The target was a DUF6973 domain-containing protein from Cloacibacterium sp.

Target sequence: MKKLFTIIRIIFLNLKRLSFISLFKLFYAVFSHPLFSVQTLWATAKTYAISEKLFPVTHSTDGEGNAFRHALWNCLIMMYCCKISSPNKSLIWTEKITNLHEELFPNEELQTKMDLHNNEIGRQYFMKLLPGIHRQFFETSFFVDKLLELTKNIKTLENLNQNLGFELVKLEEKRETLG

Starting minibinder sequence: MTIAEAALDFLSSDRKGRWSARLALSDDPEEFFRLLEKSGFSDEQRRADRRNYADVMGMTVEELDAAYRASQQ

Predicted complex (target, then binder):
């Protein structure tokens, strides 16, 4: 119970720190799409658990765990939303809500480019699998092995103008600093 | 992981915010300081996170620091 209270307290404090525009966008998205919002939270919870197990440090840095987490997150949002809606509506939502997430408390420009790219890779991989799998039969395991492969072959994003293919990206390893 | 924890993670979108959320939910002072060292945070941010965690745990910052020092022996 103390942990739940702490979680709710921090949620409230974070909501208070949002700009009015961000808060409006967040509430508008949630009220417009309550079921997709619930599916997104389940995907977030699942992604966190998997990323904490596989990349307990780097899922919260600019490293390979963070790239894996963002790609998996998009795969799982798509998977959960596709169980209750069309792939097209799910794709529009997934891009919208993950872009909104990146807008809430902005990172540095290169970090944002990295995270948006890795999000896109997750959505692209889901859509690549979709023709071969009925949308009701997706499972988390379908994504993990491929994303681990992409993580092993991860590239370093060095500047904003770098052209990227179907690959995950990270930033050069460094100590995290307050921005 | 609960829906509440997922909502917190969604609302901790920047790197600093994400680490601070993990720190605040640490089970004990030893875990807290272990994660704090891995964060790479500045001295200013370390002071802020220590104050916040002490408040969450219902102790003073001095008590938190003492608990950490004791765990190192």
């Amino acid at each position: 119970m103390k942990k739940l209270f702490t979680i709710i307290r921090i949620i409230f404090l974070n909501l208070k720190r949002l700009s009015f525009i961000s808060l409006f966008k967040l509430f508008y998205a949630v009220f417009s799409h309550p079921l997709f919002s619930v599916q997104t939270l389940w995907a977030t919870a699942k992604t966190y658990a998997i990323s904490e197990k596989l990349f307990p440090v780097t899922h919260s840095t600019d490293g390979e765990g963070n790239a894996f987490r963002h790609a998996l997150w998009n795969c799982l949002i798509m998977m959960y939303c596709c169980k209750i809606s069309s792939p097209n509506k799910s794709l529009i939502w997934t891009e919208k809500i993950t872009n909104l997430h990146e807008e809430l408390f902005p990172n540095e420009e290169l970090q944002t480019k990295m995270d948006l790219h890795n999000n896109e890779i997750g959505r692209q991989y889901f859509m690549k699998l979709l023709p071969g799998i009925h949308r009701q039969f997706f499972e988390t395991s379908f994504f993990v092995d491929k994303l681990l492969e992409l993580t092993k072959n991860i590239k370093t994003l060095e500047n904003l103008n770098q052209n990227l293919g179907f690959e995950l990206v990270k930033l050069e390893e460094k100590r995290e600093t307050l921005g | 992981m609960t829906i509440a924890e997922a909502a917190l993670d969604f609302l901790s979108s920047d790197r600093k915010g994400r680490w601070s959320a993990r720190l605040a939910l640490s089970d004990d002072p030893e875990e807290f300081f272990r994660l704090l060292e891995k964060s790479g945070f500045s001295d200013e941010q370390r002071r802020a996170d220590r104050r916040n965690y002490a408040d969450v745990m219902g102790m003073t910052v001095e008590e938190l620091d003492a608990a950490y020092r004791a765990s190192q022996q």

All structures and binding outcomes described here were computed, and none was measured.

Owing to the swap R15N, the complex was predicted to weaken greatly. Arg15, in the binder's second helix, had formed salt bridges with target Asp62 and Asp115. Asn15 kept the contacts with target Thr61 and hydrogen-bonded to Asp62, but the salt bridges were gone, as was a backbone hydrogen bond to target Asn107. A short, neutral amide was probably a poor substitute for a long cation at this acidic site. The starting sequence remained the working design.

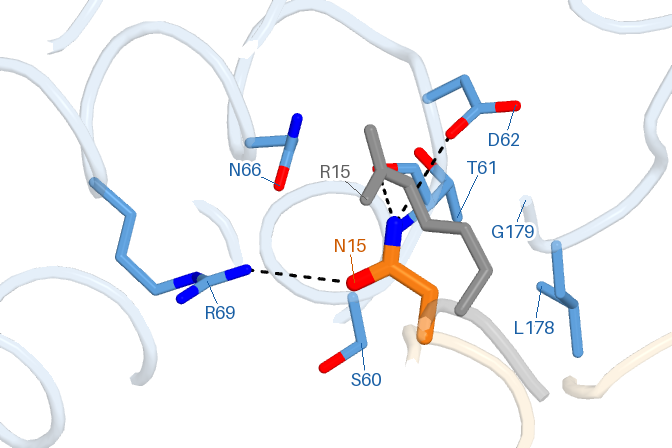
R15N near target Ser60, Thr61 and Asp62, with the old side chain in gray, the new one in orange and target residues in blue. Only one of the repeated predictions is pictured each time, with dashes for its possible hydrogen bonds; the description keeps to bonds found in a majority of the models.

The S13Q variant's predicted affinity was far lower than that of the working design. Binder Ser13, in the loop after the first helix, had packed against target His101 and hydrogen-bonded to the backbone of His101 and Phe105. With Gln13, the binder could not be placed reliably. A hydroxyl held so close to the target's main chain may leave no room for a longer polar group.

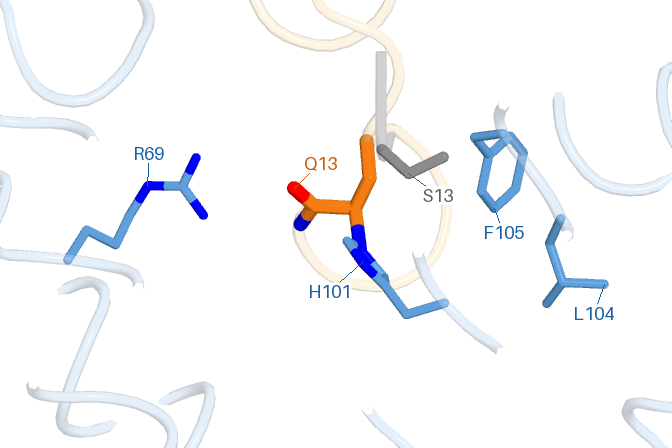
S13Q beside target Arg69, His101, Leu104 and Phe105.

Modelling F10S suggested much poorer binding. Phe10, in the binder's first helix, had rested against target Trp73, Ile97, His101 and Leu104, a largely hydrophobic cluster well suited to an aromatic ring. The serine variant yielded no dependable complex, most likely because a small polar side chain left that site unfilled.

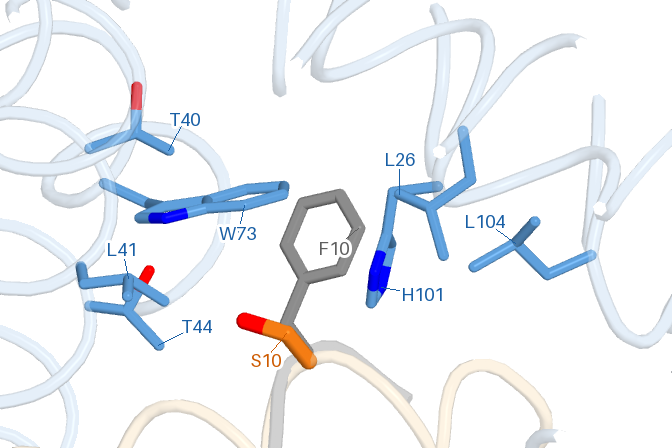
F10S, laid onto the earlier design's pose, among target Leu26, Trp73, His101 and Leu104.

The D9T variant looked like a large step backward in predicted binding. Asp9, also in the binder's first helix, had lain against target Thr44 and Tyr48, whereas the threonine variant had no well-defined position on the target. The swap removed a negative charge and introduced a β-branched residue, which helices tolerate less well; either might have contributed.

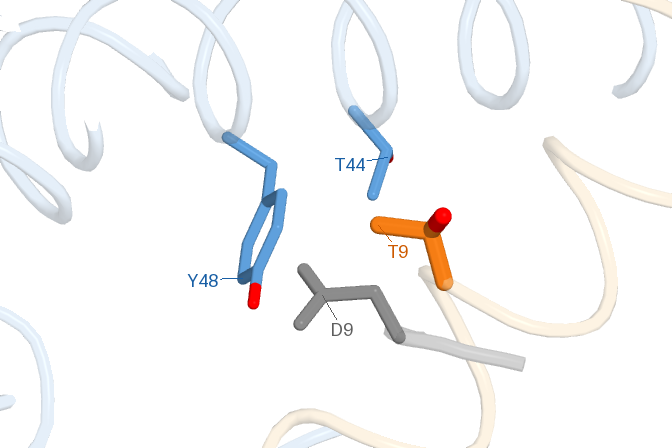
D9T next to target Thr44 and Tyr48.

Against the target, the R15H form was predicted to perform far worse than the working design, and its docking was uncertain. Histidine is shorter than arginine and mostly uncharged at neutral pH, so it was unlikely to reproduce the salt bridges to target Asp62 and Asp115. Together with the asparagine result, this pointed to a need for reach and positive charge at binder position 15.

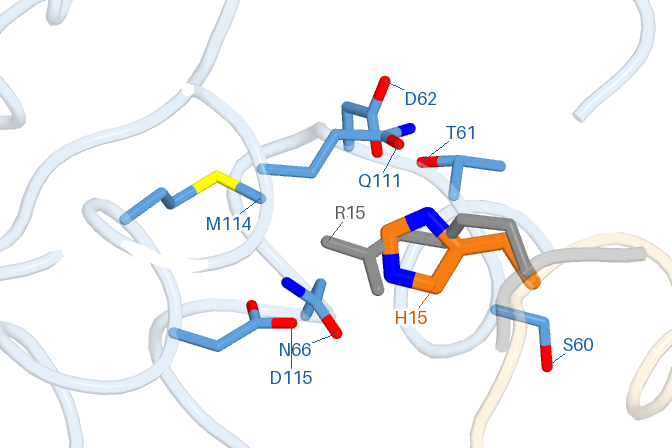
R15H near target Thr61, Asp62, Gln111 and Asp115.

For M1Y, computed binding was much weaker than that of the working design. The binder's N-terminal methionine had packed against target Ala45 and Tyr48, while the tyrosine lay against target Leu4 instead. Elsewhere, binder Asp14 gained a salt bridge with target Arg17, but binder Arg18 lost contact with Tyr48 and binder Trp19 lost its hydrogen bond to the target's Ser60 backbone. The rigid ring may have fitted less readily than the flexible methionine.

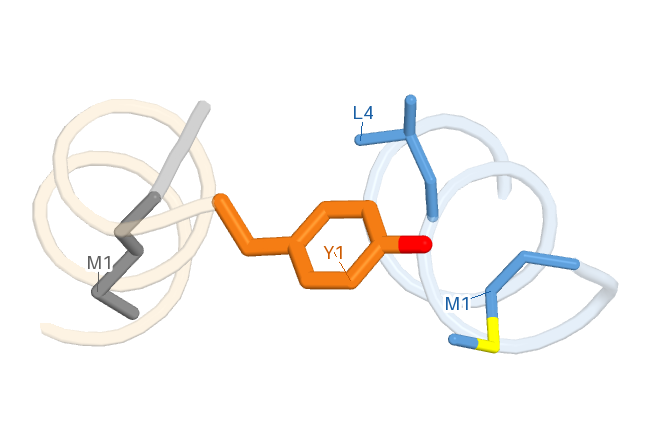
M1Y near target Met1 and Leu4, with the old binder laid onto the new pose.

With the swap S42F, the modelled complex weakened sharply. Ser42, in the loop between the binder's third and fourth helices, had made no consistent contact with the target, yet the phenylalanine variant gave no credible binding arrangement. The contacts did not explain this, although a bulky hydrophobic residue could have disturbed the loop or the start of the following helix.

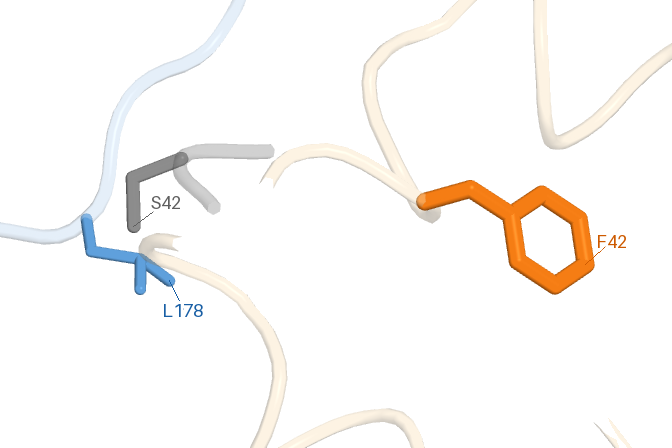
S42F, laid onto the earlier design's pose, near target Leu178.

The S13I variant's expected affinity fell far below that of the working design, and its placement on the target was unresolved. Isoleucine has no hydroxyl to replace the hydrogen bonds from binder Ser13 to the backbone of target His101 and Phe105, and its branching adds bulk near the main chain. As with glutamine, a larger residue appeared not to suit this close approach.

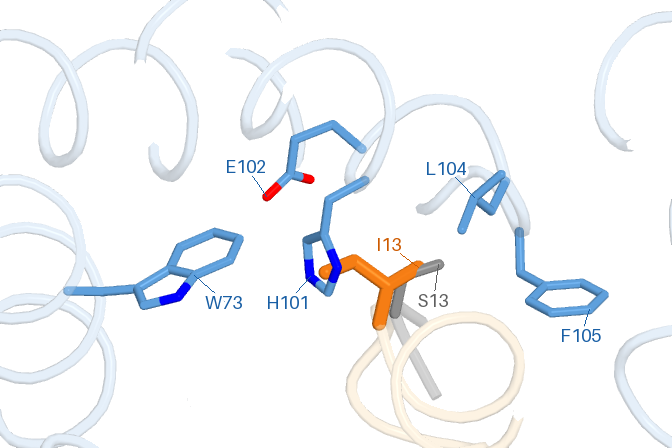
S13I, laid onto the earlier design's pose, beside target Trp73, His101, Leu104 and Phe105.

Predictions for R18Y indicated much poorer binding. Arg18, in the binder's second helix, had hydrogen-bonded to target His59 and Ser60 and packed against Tyr48, Ser60 and Arg69. Tyrosine removed the positive charge next to target Arg69, but no trustworthy complex emerged. The flexibility and hydrogen bonding of arginine apparently outweighed any repulsion between the like charges.

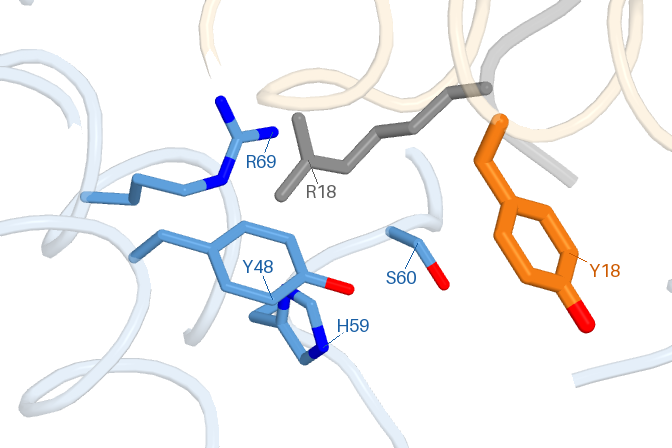
R18Y among target Tyr48, His59, Ser60 and Arg69.

The F41Y variant looked like an improvement in predicted binding. Phe41, in the loop after the binder's third helix, had touched target Leu178, whereas Tyr41 held no persistent target contact in this model. Binder Arg15 gained packing against target Gln111, and binder Trp19 lost its hydrogen bond to the target's Ser60 backbone. These changes did not clearly account for the gain, though an added hydroxyl may suit a partly exposed ring. F41Y was carried forward into the working design.

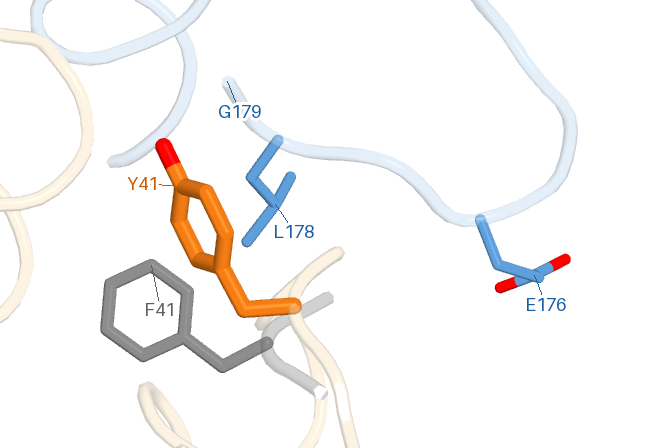
F41Y near target Glu176, Leu178 and Gly179.

The R18F form was predicted to perform far worse against the target than the new working design, and it could not be docked with confidence. A phenylalanine side chain cannot make the hydrogen bonds that binder Arg18 had formed with target His59 and Ser60. Since tyrosine had fared similarly, a rigid ring seemed ill-suited to this polar site, with or without a hydroxyl.

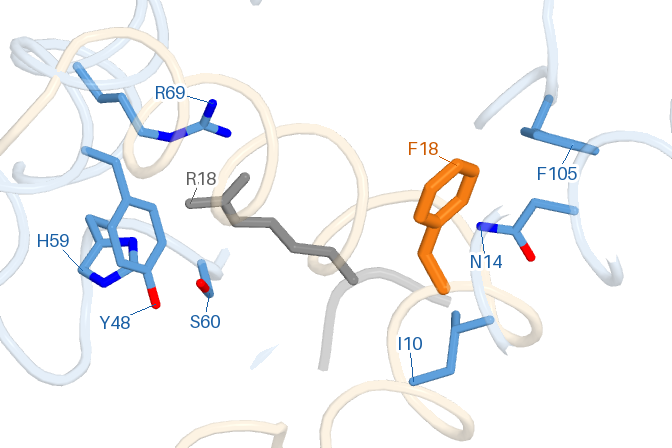
R18F, laid onto the earlier design's pose, among target Tyr48, His59, Ser60 and Arg69.

For R51Y, modelled binding was stronger than that of the working design. Neither residue at this position in the binder's fourth helix made lasting contact with the target. Elsewhere, binder Met1 gained packing against target Lys3 and Ile7, and binder Arg18 gained a hydrogen bond to the target's His59 backbone, while binder Arg22 lost contacts with target Pro56 and His59. The benefit was presumably indirect, perhaps arising from packing within the binder. R51Y joined F41Y in the working design.

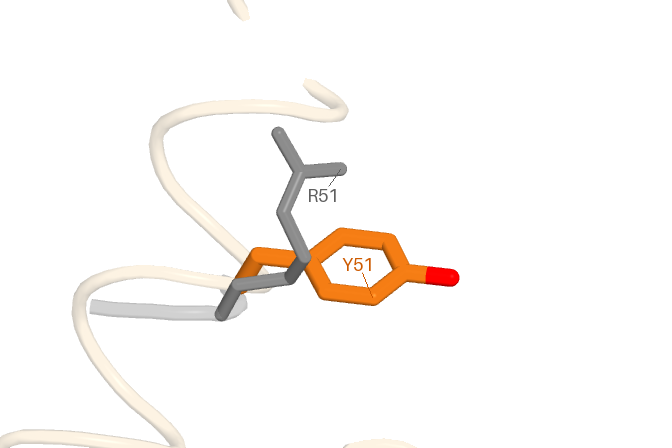
R51Y, with no target residue close enough to be drawn.

Owing to D14G, the complex was expected to weaken severely. In the working design, binder Asp14 formed a salt bridge with target Arg17 and packed against target Phe105. The glycine variant settled into no reliable pose. Removing the side chain eliminated the negative charge and may also have loosened the loop between binder Ser13 and Arg15, both sensitive positions.

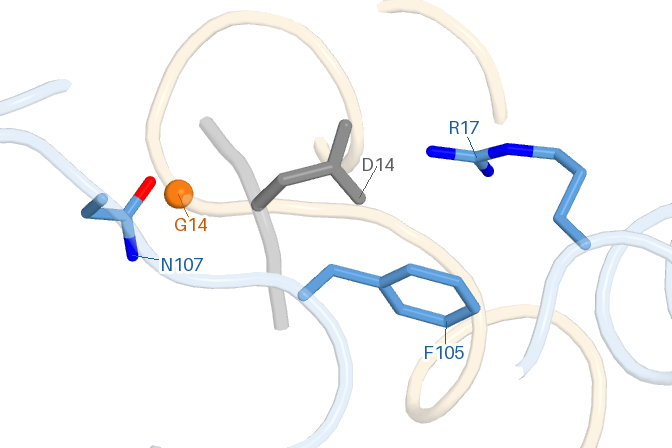
D14G, laid onto the earlier design's pose, near target Arg17, Phe105 and Asn107.

The I3F variant's predicted affinity was lower than that of the working design. Ile3, early in the binder's first helix, had packed against target Leu41 and Trp42, and Phe3 kept these contacts while also reaching target Val38. However, binder Asp9 lost the salt bridge it now made with target Arg69, and binder Met1 left target Lys3 and Ile7, although binder Arg22 regained contacts with target Pro56 and His59. The larger ring may have gained local packing at the expense of how the helix sat.

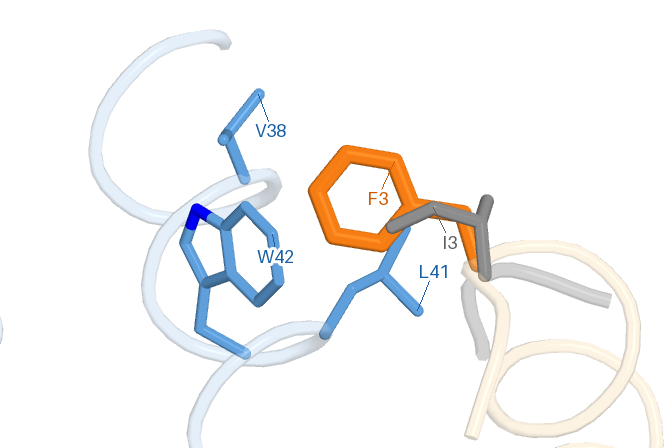
I3F against target Val38, Leu41 and Trp42.

Modelling V56A pointed to much poorer binding. Val56, in the binder's fourth helix, had packed against target Thr6. Ala56 still did so and also touched target Ile10, while binder Met1 moved from target Lys3, Leu4 and Ile7 to Ala45 and Tyr48. The local contacts did not explain the size of the drop, but the smaller side chain may have left the interface edge or the binder's own core less tightly filled.

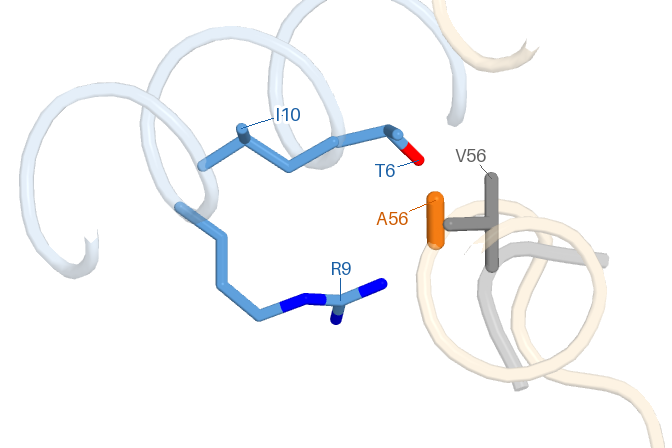
V56A near target Thr6, Arg9 and Ile10, with the old binder laid onto the new pose.

The S13G variant looked like a major setback in predicted binding. Binder Gly13 only grazed target His101 and Phe105, without the serine's hydrogen bonds to their backbone or its backbone bond to target Asn107. Binder Met1 again shifted to target Ala45 and Tyr48. Alongside the glutamine and isoleucine variants, this suggested that small size alone was insufficient and that the position needed a short hydrogen bond donor.

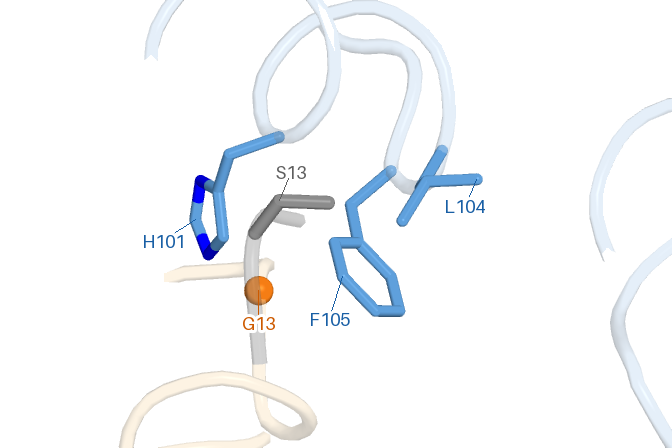
S13G beside target His101, Leu104 and Phe105.

Against the target, the A24V form was predicted to do much worse than the working design. Ala24, in the binder's second helix, had only brushed target Thr6 and Ile10, and Val24 was similarly marginal against target Ile7 and Ile10. The binder shifted on the target, with its Met1 moving to target Ala45 and Tyr48 and its Glu5 forming a salt bridge with target Lys3. The branched side chain probably crowded the helix without adding useful packing.

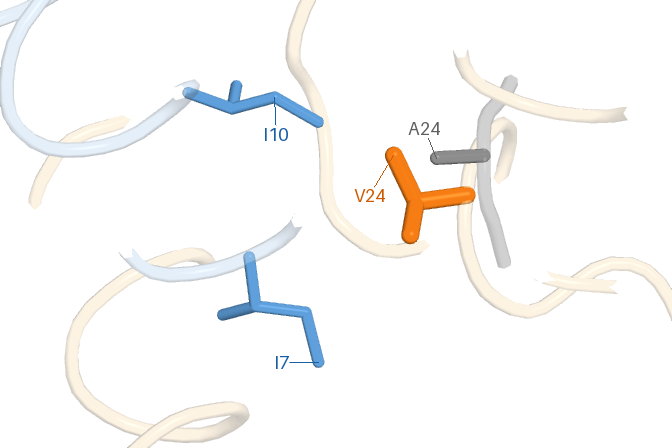
A24V near target Ile7 and Ile10, with the old binder laid onto the new pose.

For S42G, computed binding was far weaker than that of the working design, in which the backbone of binder Ser42 hydrogen-bonded to target Glu176. Gly42 kept no stable target contact, and binder Met1 lost its packing against target Lys3, Leu4 and Ile7. Glycine could in principle make the same backbone bond, so this result and that of S42F hinted that serine helped to shape the loop, possibly by capping the next helix.

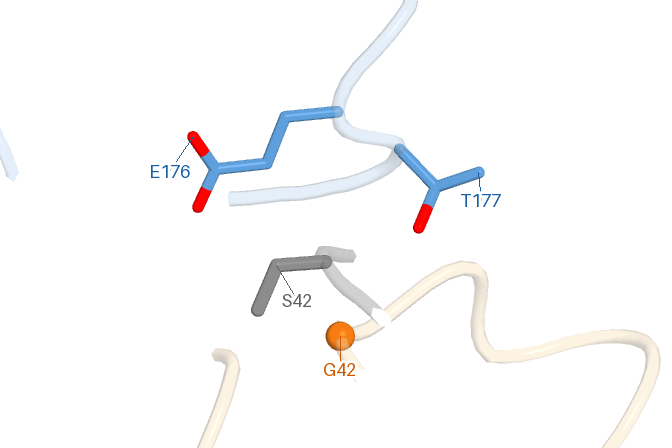
S42G near target Glu176 and Thr177.

The best design overall carried F41Y and R51Y. It was predicted to bind better than the starting sequence, with a confidently modelled interface in which binder Tyr41 packed against target Glu176.

Final sequence: MTIAEAALDFLSSDRKGRWSARLALSDDPEEFFRLLEKSGYSDEQRRADRYNYADVMGMTVEELDAAYRASQQ

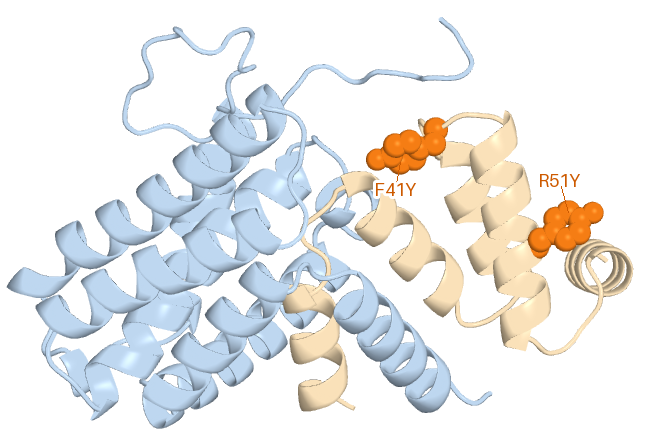
The whole final complex, with the target in pale blue, the binder in pale orange and the side chains of F41Y and R51Y as orange spheres.

The predictions favored a binder whose first helix laid hydrophobic side chains on the target: Phe10 against target Leu26, Trp73, Ile97, His101 and Leu104, and isoleucine rather than phenylalanine at position 3 against target Leu41 and Trp42. Around these, they favored specific polar partners. Binder Asp9 paired with target Arg69, the short hydroxyl of Ser13 with the backbone of target His101 and Phe105, and Asp14 with target Arg17. The binder's second helix needed long, flexible arginines, at position 15 for target Asp62 and Asp115 and at position 18 for target His59 and Ser60.

At the binder's periphery, the models preferred Met1, a small Ala24, Ser42 and the hydrophobic bulk of Val56. The only predicted gains came from tyrosines at positions 41 and 51, outside the central interface and without a clear explanation in the contacts. The changes to avoid, by these predictions, were shrinking Phe10, neutralizing the charged partners, placing aromatic rings at positions 1, 3, 18 or 42, enlarging Ser13 or Ala24, and introducing glycine at loop positions 13, 14 or 42.